# A nanobody against a DUF2487 family protein

The target is a DUF2487 family protein from Ectobacillus, possibly a single domain of it. Its binding site combines a strand, the loop that follows it and several flanking helices.

Target sequence: MKWRTKDIEVYETAKEYIDTALVPLIPFALEGDLQEVVRQGEYVDHLSAEMEREYKGRIVLLPPFTYLTSAKEDEQERLKRWESSIKESGIKHIVYVTSDYEWKACPVQETVIWLPAIPLHQLEEHTRRDILQANVRDIHKILTEKWEKTE

Starting nanobody (VHH): QVQLQESGGGLVQPGGSLRLSCAASGLTSSINSMGWFRQAPGKEREFVAMILRILGFTDYADSVKGRFTISRDNGKNTVYLQMDSLKPEDTAVYYCAASEGRFIFNLFGDDDVSWGQGTQVTVSS

Folding the sequences together gives this model.
């Protein structure tokens, strides 16, 4: 399920079935290594889209959490408030996806998946899709373990 | 199933160089990702560098970019970390890591990554 008006009609009728929120963590900076920052955001964006495609019946892909890399402590507190709001809505599971390992310093209550970013812009489209599909298969174990612990 | 042996750590002066090696043994035919992490005393383990077998793709932490180079020998499951222009903040235990898939971590849970025992790197005058 995507965060669109068309899809939200399905969400209201299938809330028990759509029980997992997917939150992409997308870095933003206008200084430093912009190639790295943009590469991380692009990878997380594409991976999140592929995860939603694979798990349409259970995952809602939320708007990305876009954060300032220069204000990490403030952004960590802001993510915790996001987490609280999402959990208060009745969503059972939250999965964050990032290529920024510094999120290790932010102990949220839910699952944070980290992967090193790939420069997807340098790859042909079929190769990008194959890599993203392989990444989703490798993530499947983390998701099933999360879902089994609450059942 | 995979055992990792690091070597090449030691004491070096600031601005110096070291080359770390990691040899994988056991069921090595399925290894697709190898890399390096480091942990300074009292700090979290952090990513340093990685290399993928299939694509030959490399990636680096921002703090080491341009100073460190990861490489892999063809036909062997041995990776190297060439560390140049070393700084006191590079002082840490360096761990080799290997995975059958890509490096995918549940940051607050378990993972399927194989770890070496670590090799100490100390940068001090």

Each chain is numbered sequentially, without an antibody numbering scheme. Every structure and binding outcome here comes from prediction, and nothing is measured. Each step mutates the incumbent, the best design so far, and is compared with it.

## CDR3 and CDR2 near the target's Pro116

Step 1 is F103L in CDR3, where the binder's Phe103 rests on the target's Pro116. Predicted binding is weaker, so the starting design stays. The variant cannot be placed reliably on the target. Aromatic rings stack well against proline, and leucine probably cannot supply that flat face.

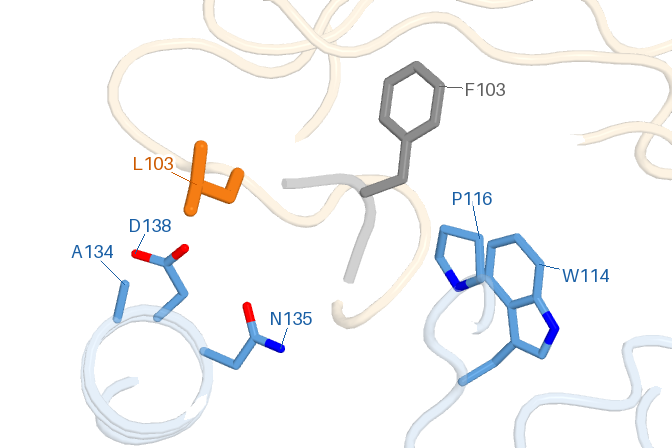
F103L near the target's Trp114 and Pro116, with the old side chain gray, the new one orange and target residues blue, as in all close-ups. Only one of the repeated predictions is pictured each time, with dashes for its possible hydrogen bonds; the text goes by what most predictions agree on, which may be fewer bonds.

Step 2, G101L, replaces a CDR3 glycine that only grazes the target's Asp138. The variant scores below the incumbent and is dropped. Leucine packs on Asp138, but the binder's Glu44 loses the target's Lys104 and its Arg102 loses the target's Ile118. The loop may depend on glycine's backbone freedom.

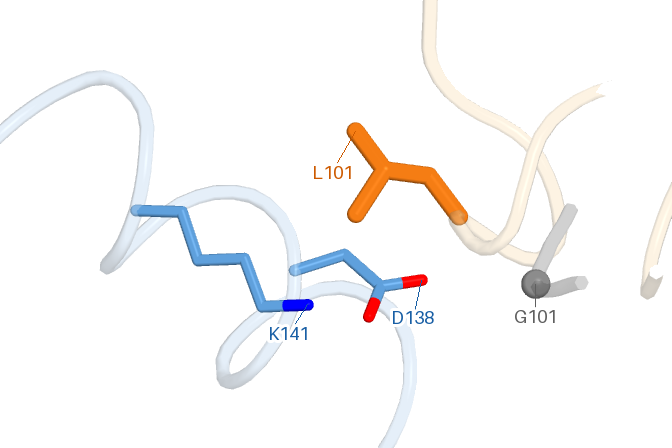
G101L beside the target's Asp138 and Lys141.

Step 3 makes D59S in CDR2, where aspartate forms a salt bridge with the target's Arg39. Predicted binding is stronger, and this becomes the incumbent. Serine merely brushes the target's Pro116 and Ala117. Elsewhere, the binder's Phe47 gains the target's Tyr101, and its Asp62 no longer sits near the target's like-charged Asp33. These shifts may outweigh the lost bridge.

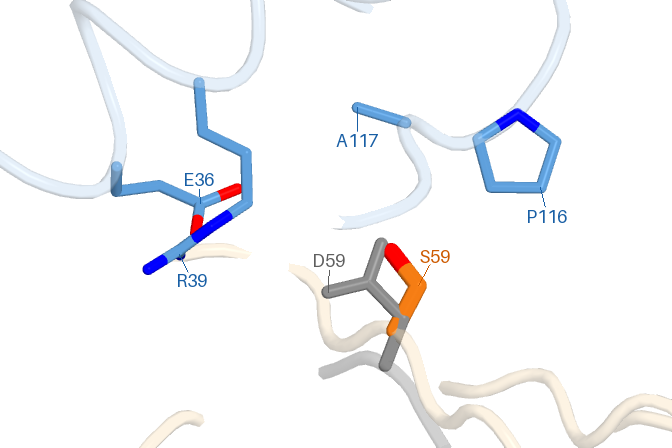
D59S with the target's Glu36, Arg39, Pro116 and Ala117.

## CDR3 along the target's strand

Step 4 combines S59A, F103Y, I104T and N106H. The binder's Ser59 and Phe103 lie by the target's Pro116, its Ile104 packs on the target's Leu115, Asn135, Asp138 and Ile139, and its Asn106 meets the target's Ile142. The combination is far inferior by the score and is discarded. No dependable pose emerges. Adding polar groups against hydrophobic surface may be costly, though no mutation is isolated.

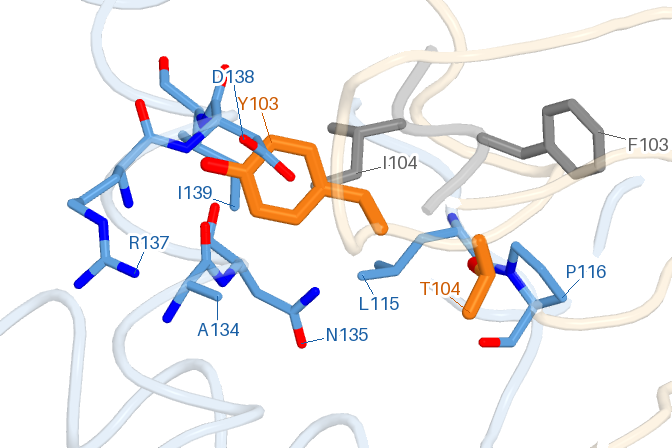
I104T and F103Y near the target's Leu115, Pro116 and Ile139.

Step 5 tries F103L, F105Y and F108W. Besides the Pro116 contact, this alters the binder's Phe105, which packs on the target's Trp114 and pairs with its backbone, and Phe108, which covers the target's Lys104, Cys106, Pro107, Val108 and Val112. Predicted binding is much weaker, and the incumbent stands. The complex is too uncertain to read, but F103L already costs something alone, and the larger rings may crowd the site.

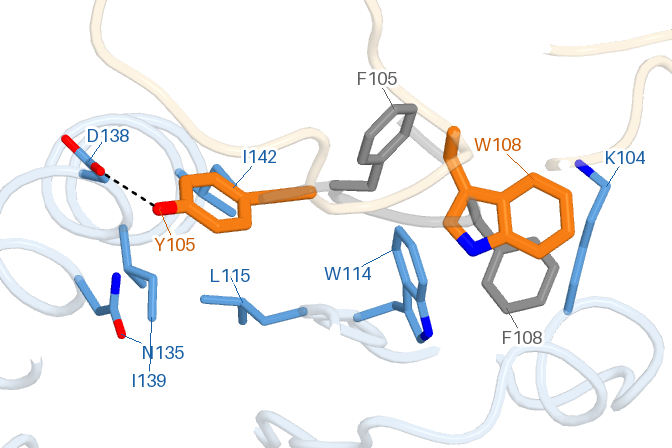
F108W and F105Y with the target's Lys104, Trp114 and Leu115.

Step 6, G101S, returns to the glycine skimming the target's Asp138. It scores far below the incumbent and is set aside, with no trustworthy pose. Since little serine fares badly as well as leucine, backbone geometry is a likelier explanation than bulk.

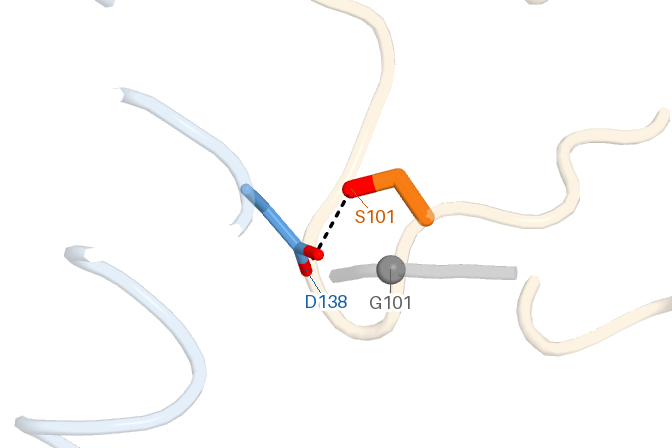
G101S next to the target's Asp138.

Step 7 brings together S59M, G101Y, F103L and D112A. The binder's Ser59 and Phe103 adjoin the target's Pro116, its Gly101 borders the target's Asp138, and its Asp112 forms a salt bridge with the target's Lys141. By the score, the variant is far inferior, so nothing carries forward. Its placement is unresolved. Losing both Gly101 and Phe103 may be enough to account for this.

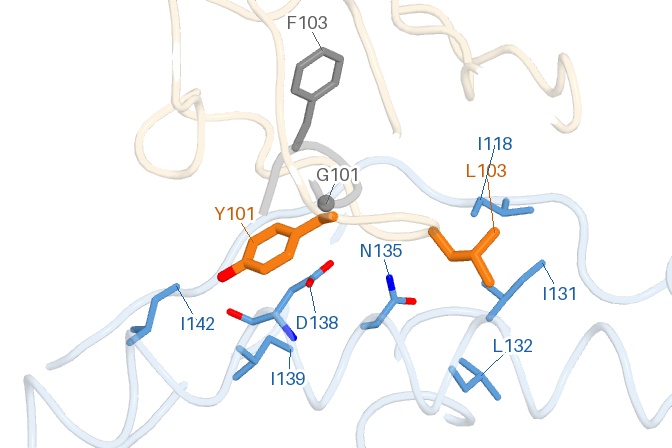
F103L and G101Y near the target's Ile118, Asn135 and Asp138.

Step 8 applies F103W, F105R and F108L to the binder's phenylalanines on the target's Pro116, on Trp114 and around Val112, respectively. Predicted binding is far weaker, and the set is rejected. Again no credible complex forms. Burying arginine's charge against Trp114 is one possible cost among several.

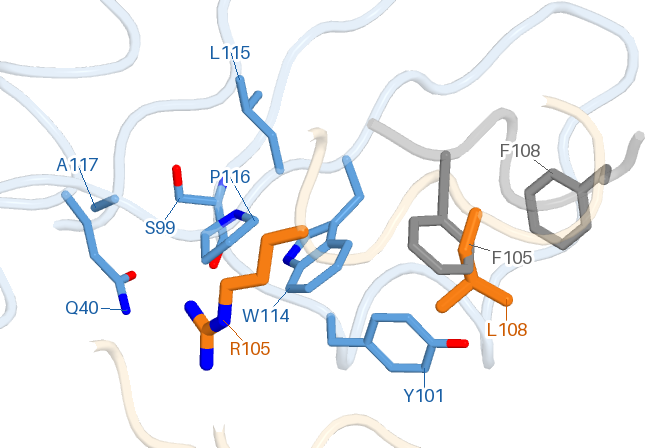
F105R and F108L near the target's Tyr101, Trp114 and Pro116.

Step 9 introduces S33A, L52F, F105L and L107F. The binder's Ser33 in CDR1 has no lasting contact, its Leu52 in CDR2 touches the target's Ile118, and its Phe105 lies on the target's Trp114. Its Leu107 sits among the target's Tyr101, Trp103, Lys104, Val112 and Trp114. The variant scores above the incumbent, and all four mutations carry forward.

The new Phe52 reaches the target's Pro116 as well as Ile118, while Ala33 remains unengaged. Leu105 and Phe107 keep their backbone pairing with the target's Trp114 and Val112, although a backbone hydrogen bond to Lys104 goes. A ring at 107 may fill this aromatic pocket better, but the credit belongs to the group.

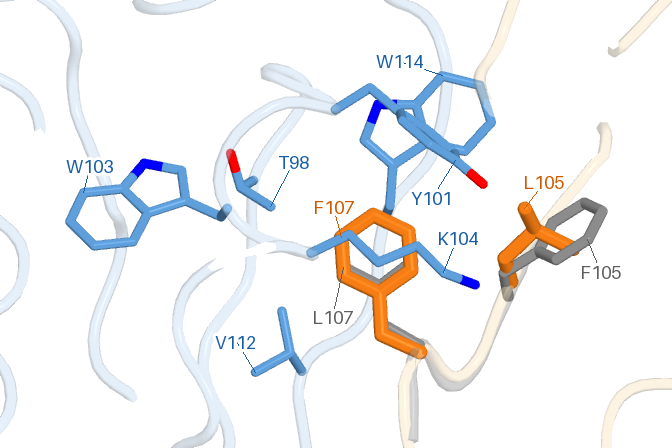
L107F and F105L among the target's Tyr101, Trp103, Lys104, Val112 and Trp114.

## The strand and its flanking helices

Step 10 makes S59D, R102N and I104V. The binder's Ser59 lightly touches the target's Glu36, Pro116 and Ala117. Its Arg102 packs on the target's Asn135 and makes a backbone hydrogen bond to Asp138, and its Ile104 contacts the target's Leu115, Asp138 and Ile139. Predicted binding is stronger, making this the incumbent.

Asp59 restores the salt bridge to the target's Arg39, despite lying near Glu36. Asn102 keeps the bond to Asp138, and Val104 stays on Leu115 and Asp138. Shorter side chains may seat CDR3 more comfortably. Given step 3, the returning aspartate may be a passenger or may help only in this setting.

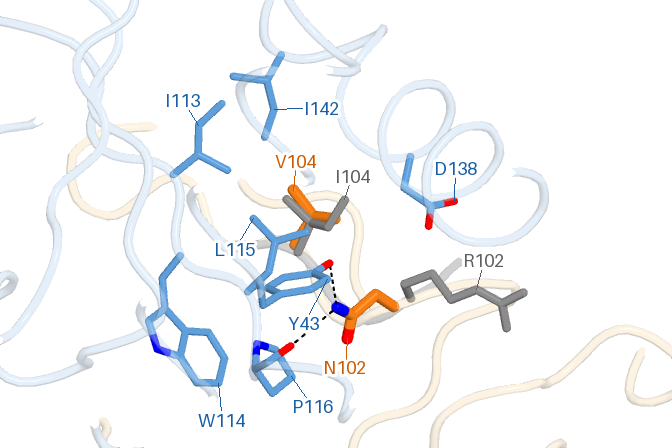
I104V and R102N with the target's Tyr43, Leu115, Pro116 and Asp138.

Step 11 is L105M, at the binder's leucine that packs and pairs with the target's Trp114. It is inferior by the score, so leucine stays. Methionine keeps both interactions, but the binder's Phe108 loses the target's Lys104. The contacts explain little, though a more flexible side chain may be harder to hold in place.

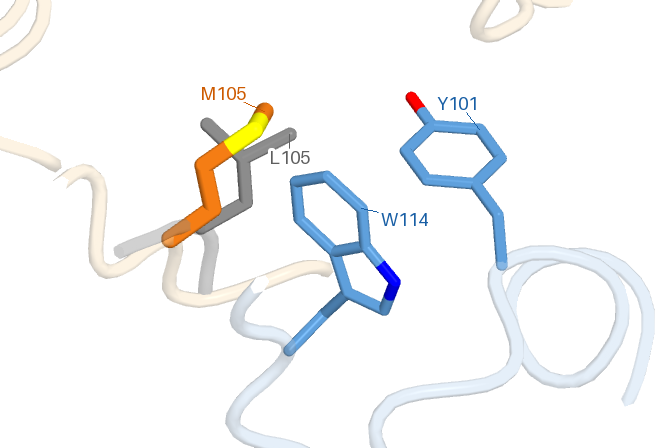
L105M against the target's Tyr101 and Trp114.

Step 12 combines N102P, F108G and D111S. The binder's Asn102 bonds through its backbone to the target's Asp138, its Phe108 packs on the target's Lys104, Pro107 and Val112, and its Asp111 has no regular partner. The result scores far below the incumbent and is dropped. The nanobody shifts, with Pro102 packing on the target's Leu115, Asp138 and Ile139 and Gly108 making no steady contact. Proline lacks a backbone NH to donate and glycine has no side chain to pack, so both plausibly contribute.

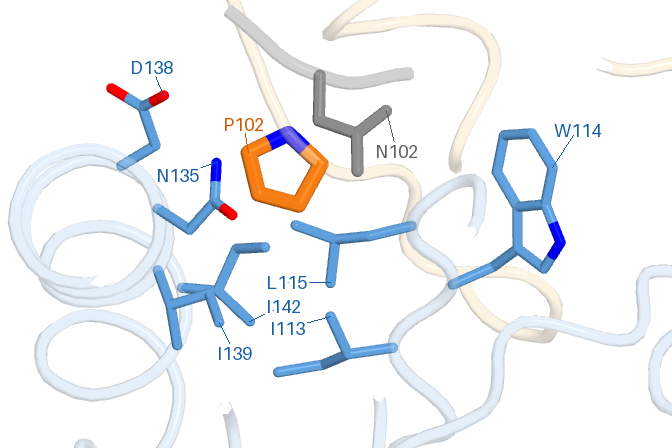
N102P near the target's Leu115, Asp138 and Ile139.

Step 13 tries T28I, L105I, F107L and F108L. The binder's Thr28 is off the interface, while its Leu105 lies on the target's Trp114, its Phe107 fills the aromatic pocket, and its Phe108 covers the target's Lys104, Pro107 and Val112. Predicted binding is much weaker, and the incumbent remains. Ile28 stays unengaged and the backbone pairing survives. Leu107 keeps the pocket contacts, but Leu108 touches only the target's Val108 and Val112. Removing both rings probably loosens the packing.

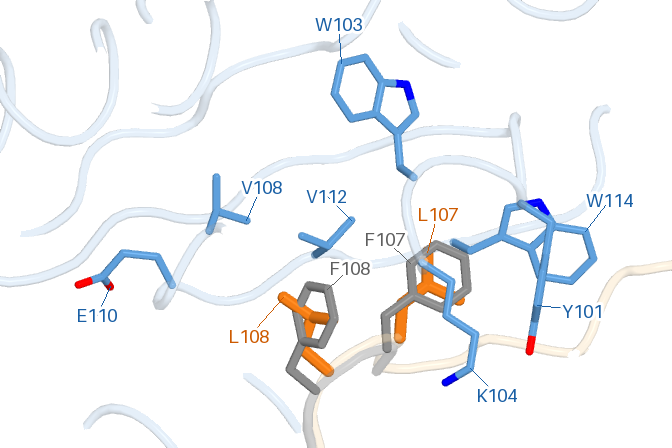
F107L and F108L with the target's Tyr101, Trp103, Lys104, Val108 and Val112.

Step 14, D112N, neutralizes the binder's salt bridge partner for the target's Lys141. The variant is superior by the score and takes over. The bridge disappears, and Asn112 just grazes the target's Asp138. Exposed salt bridges often contribute little, and shedding a negative charge near Asp138 may matter more.

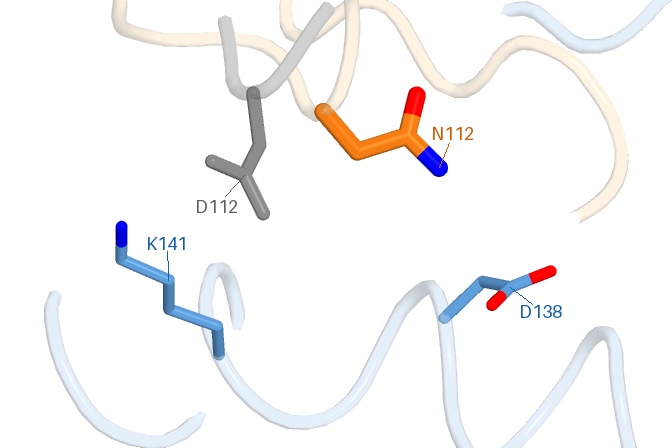
D112N beside the target's Asp138 and Lys141.

Step 15 makes F52L, G101Q, L105I and F107A. The binder's Phe52 touches the target's Ile118, its Gly101 skims the target's Asp138, its Leu105 packs on the target's Tyr101 and Trp114, and its Phe107 occupies the pocket. Predicted binding is weaker, so none is kept. Leu52 retains Ile118, Gln101 reaches the target's Ala134, and Ile105 trades Tyr101 for Lys104. Ala107 hardly touches the pocket and loses its backbone pairing. The emptied pocket is a likely cost, though the glycine is gone too.

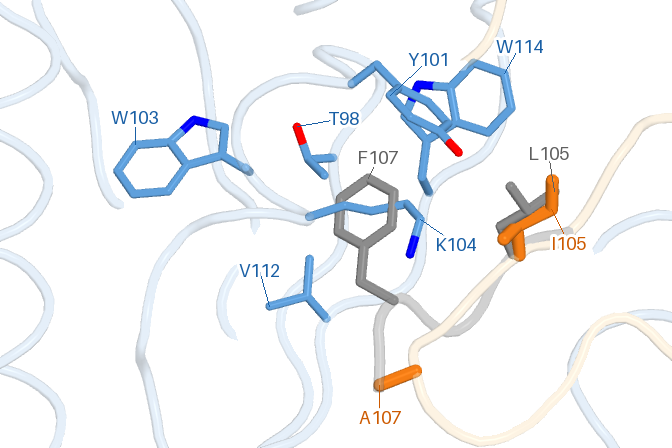
L105I and F107A by the target's Tyr101, Trp103, Val112 and Trp114.

Step 16 is V104I, at a binder valine now packing on the target's Leu115, Asp138 and Ile139. It scores below the incumbent, and valine stays. Isoleucine loses Ile139, and the binder's Glu44 and Arg45 lose their hold on the target's Lys104, despite new packing elsewhere. The extra carbon may nudge the nanobody out of position.

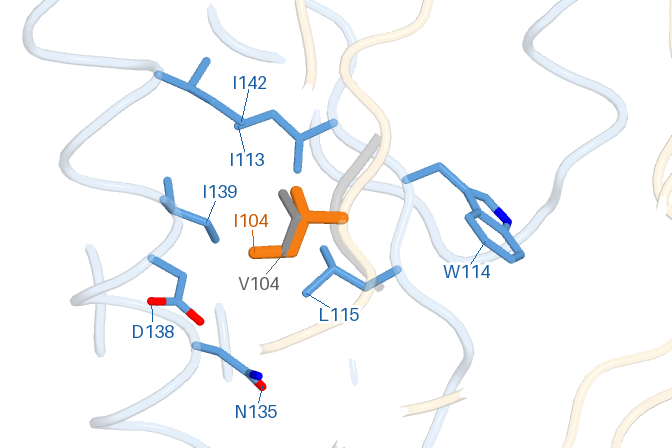
V104I among the target's Leu115, Asp138 and Ile139.

## The interface as a whole

The best design comes from step 14. It carries S33A, L52F, R102N, I104V, F105L, L107F and D112N, with position 59 back to aspartate. It scores far above the start, and its predicted interface is confident.

Final sequence: QVQLQESGGGLVQPGGSLRLSCAASGLTSSINAMGWFRQAPGKEREFVAMIFRILGFTDYADSVKGRFTISRDNGKNTVYLQMDSLKPEDTAVYYCAASEGNFVLNFFGDDNVSWGQGTQVTVSS

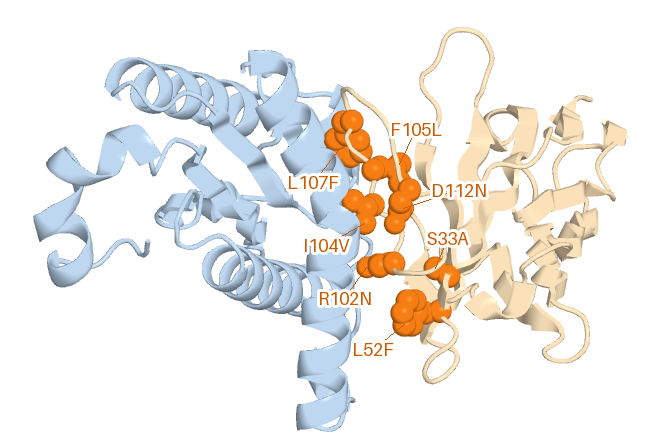
The final complex, with the target pale blue, the binder pale orange and side chains that differ from the start as orange spheres.

The predictions favor a CDR3 that pairs with the target's backbone at Val112 and Trp114 and packs hydrophobic side chains around that strand. Single mutations support the binder's Gly101, Phe103 on the target's Pro116, valine over isoleucine at 104, leucine over methionine at 105, and neutral asparagine at 112. Combined mutations suggest, less firmly, rings at binder positions 52, 107 and 108, and asparagine at 102, which in the final model hydrogen-bonds to the target's Tyr43, Pro116 and Asp138. The framework's Phe37 and Phe47 complete the packing on the target's Tyr101 and Trp114.

The predictions argue against giving binder position 101 a side chain, replacing Phe103, or stripping the rings from 107 and 108. Salt bridges at the rim appear dispensable in places, and are worth judging alongside the target's nearby acidic residues.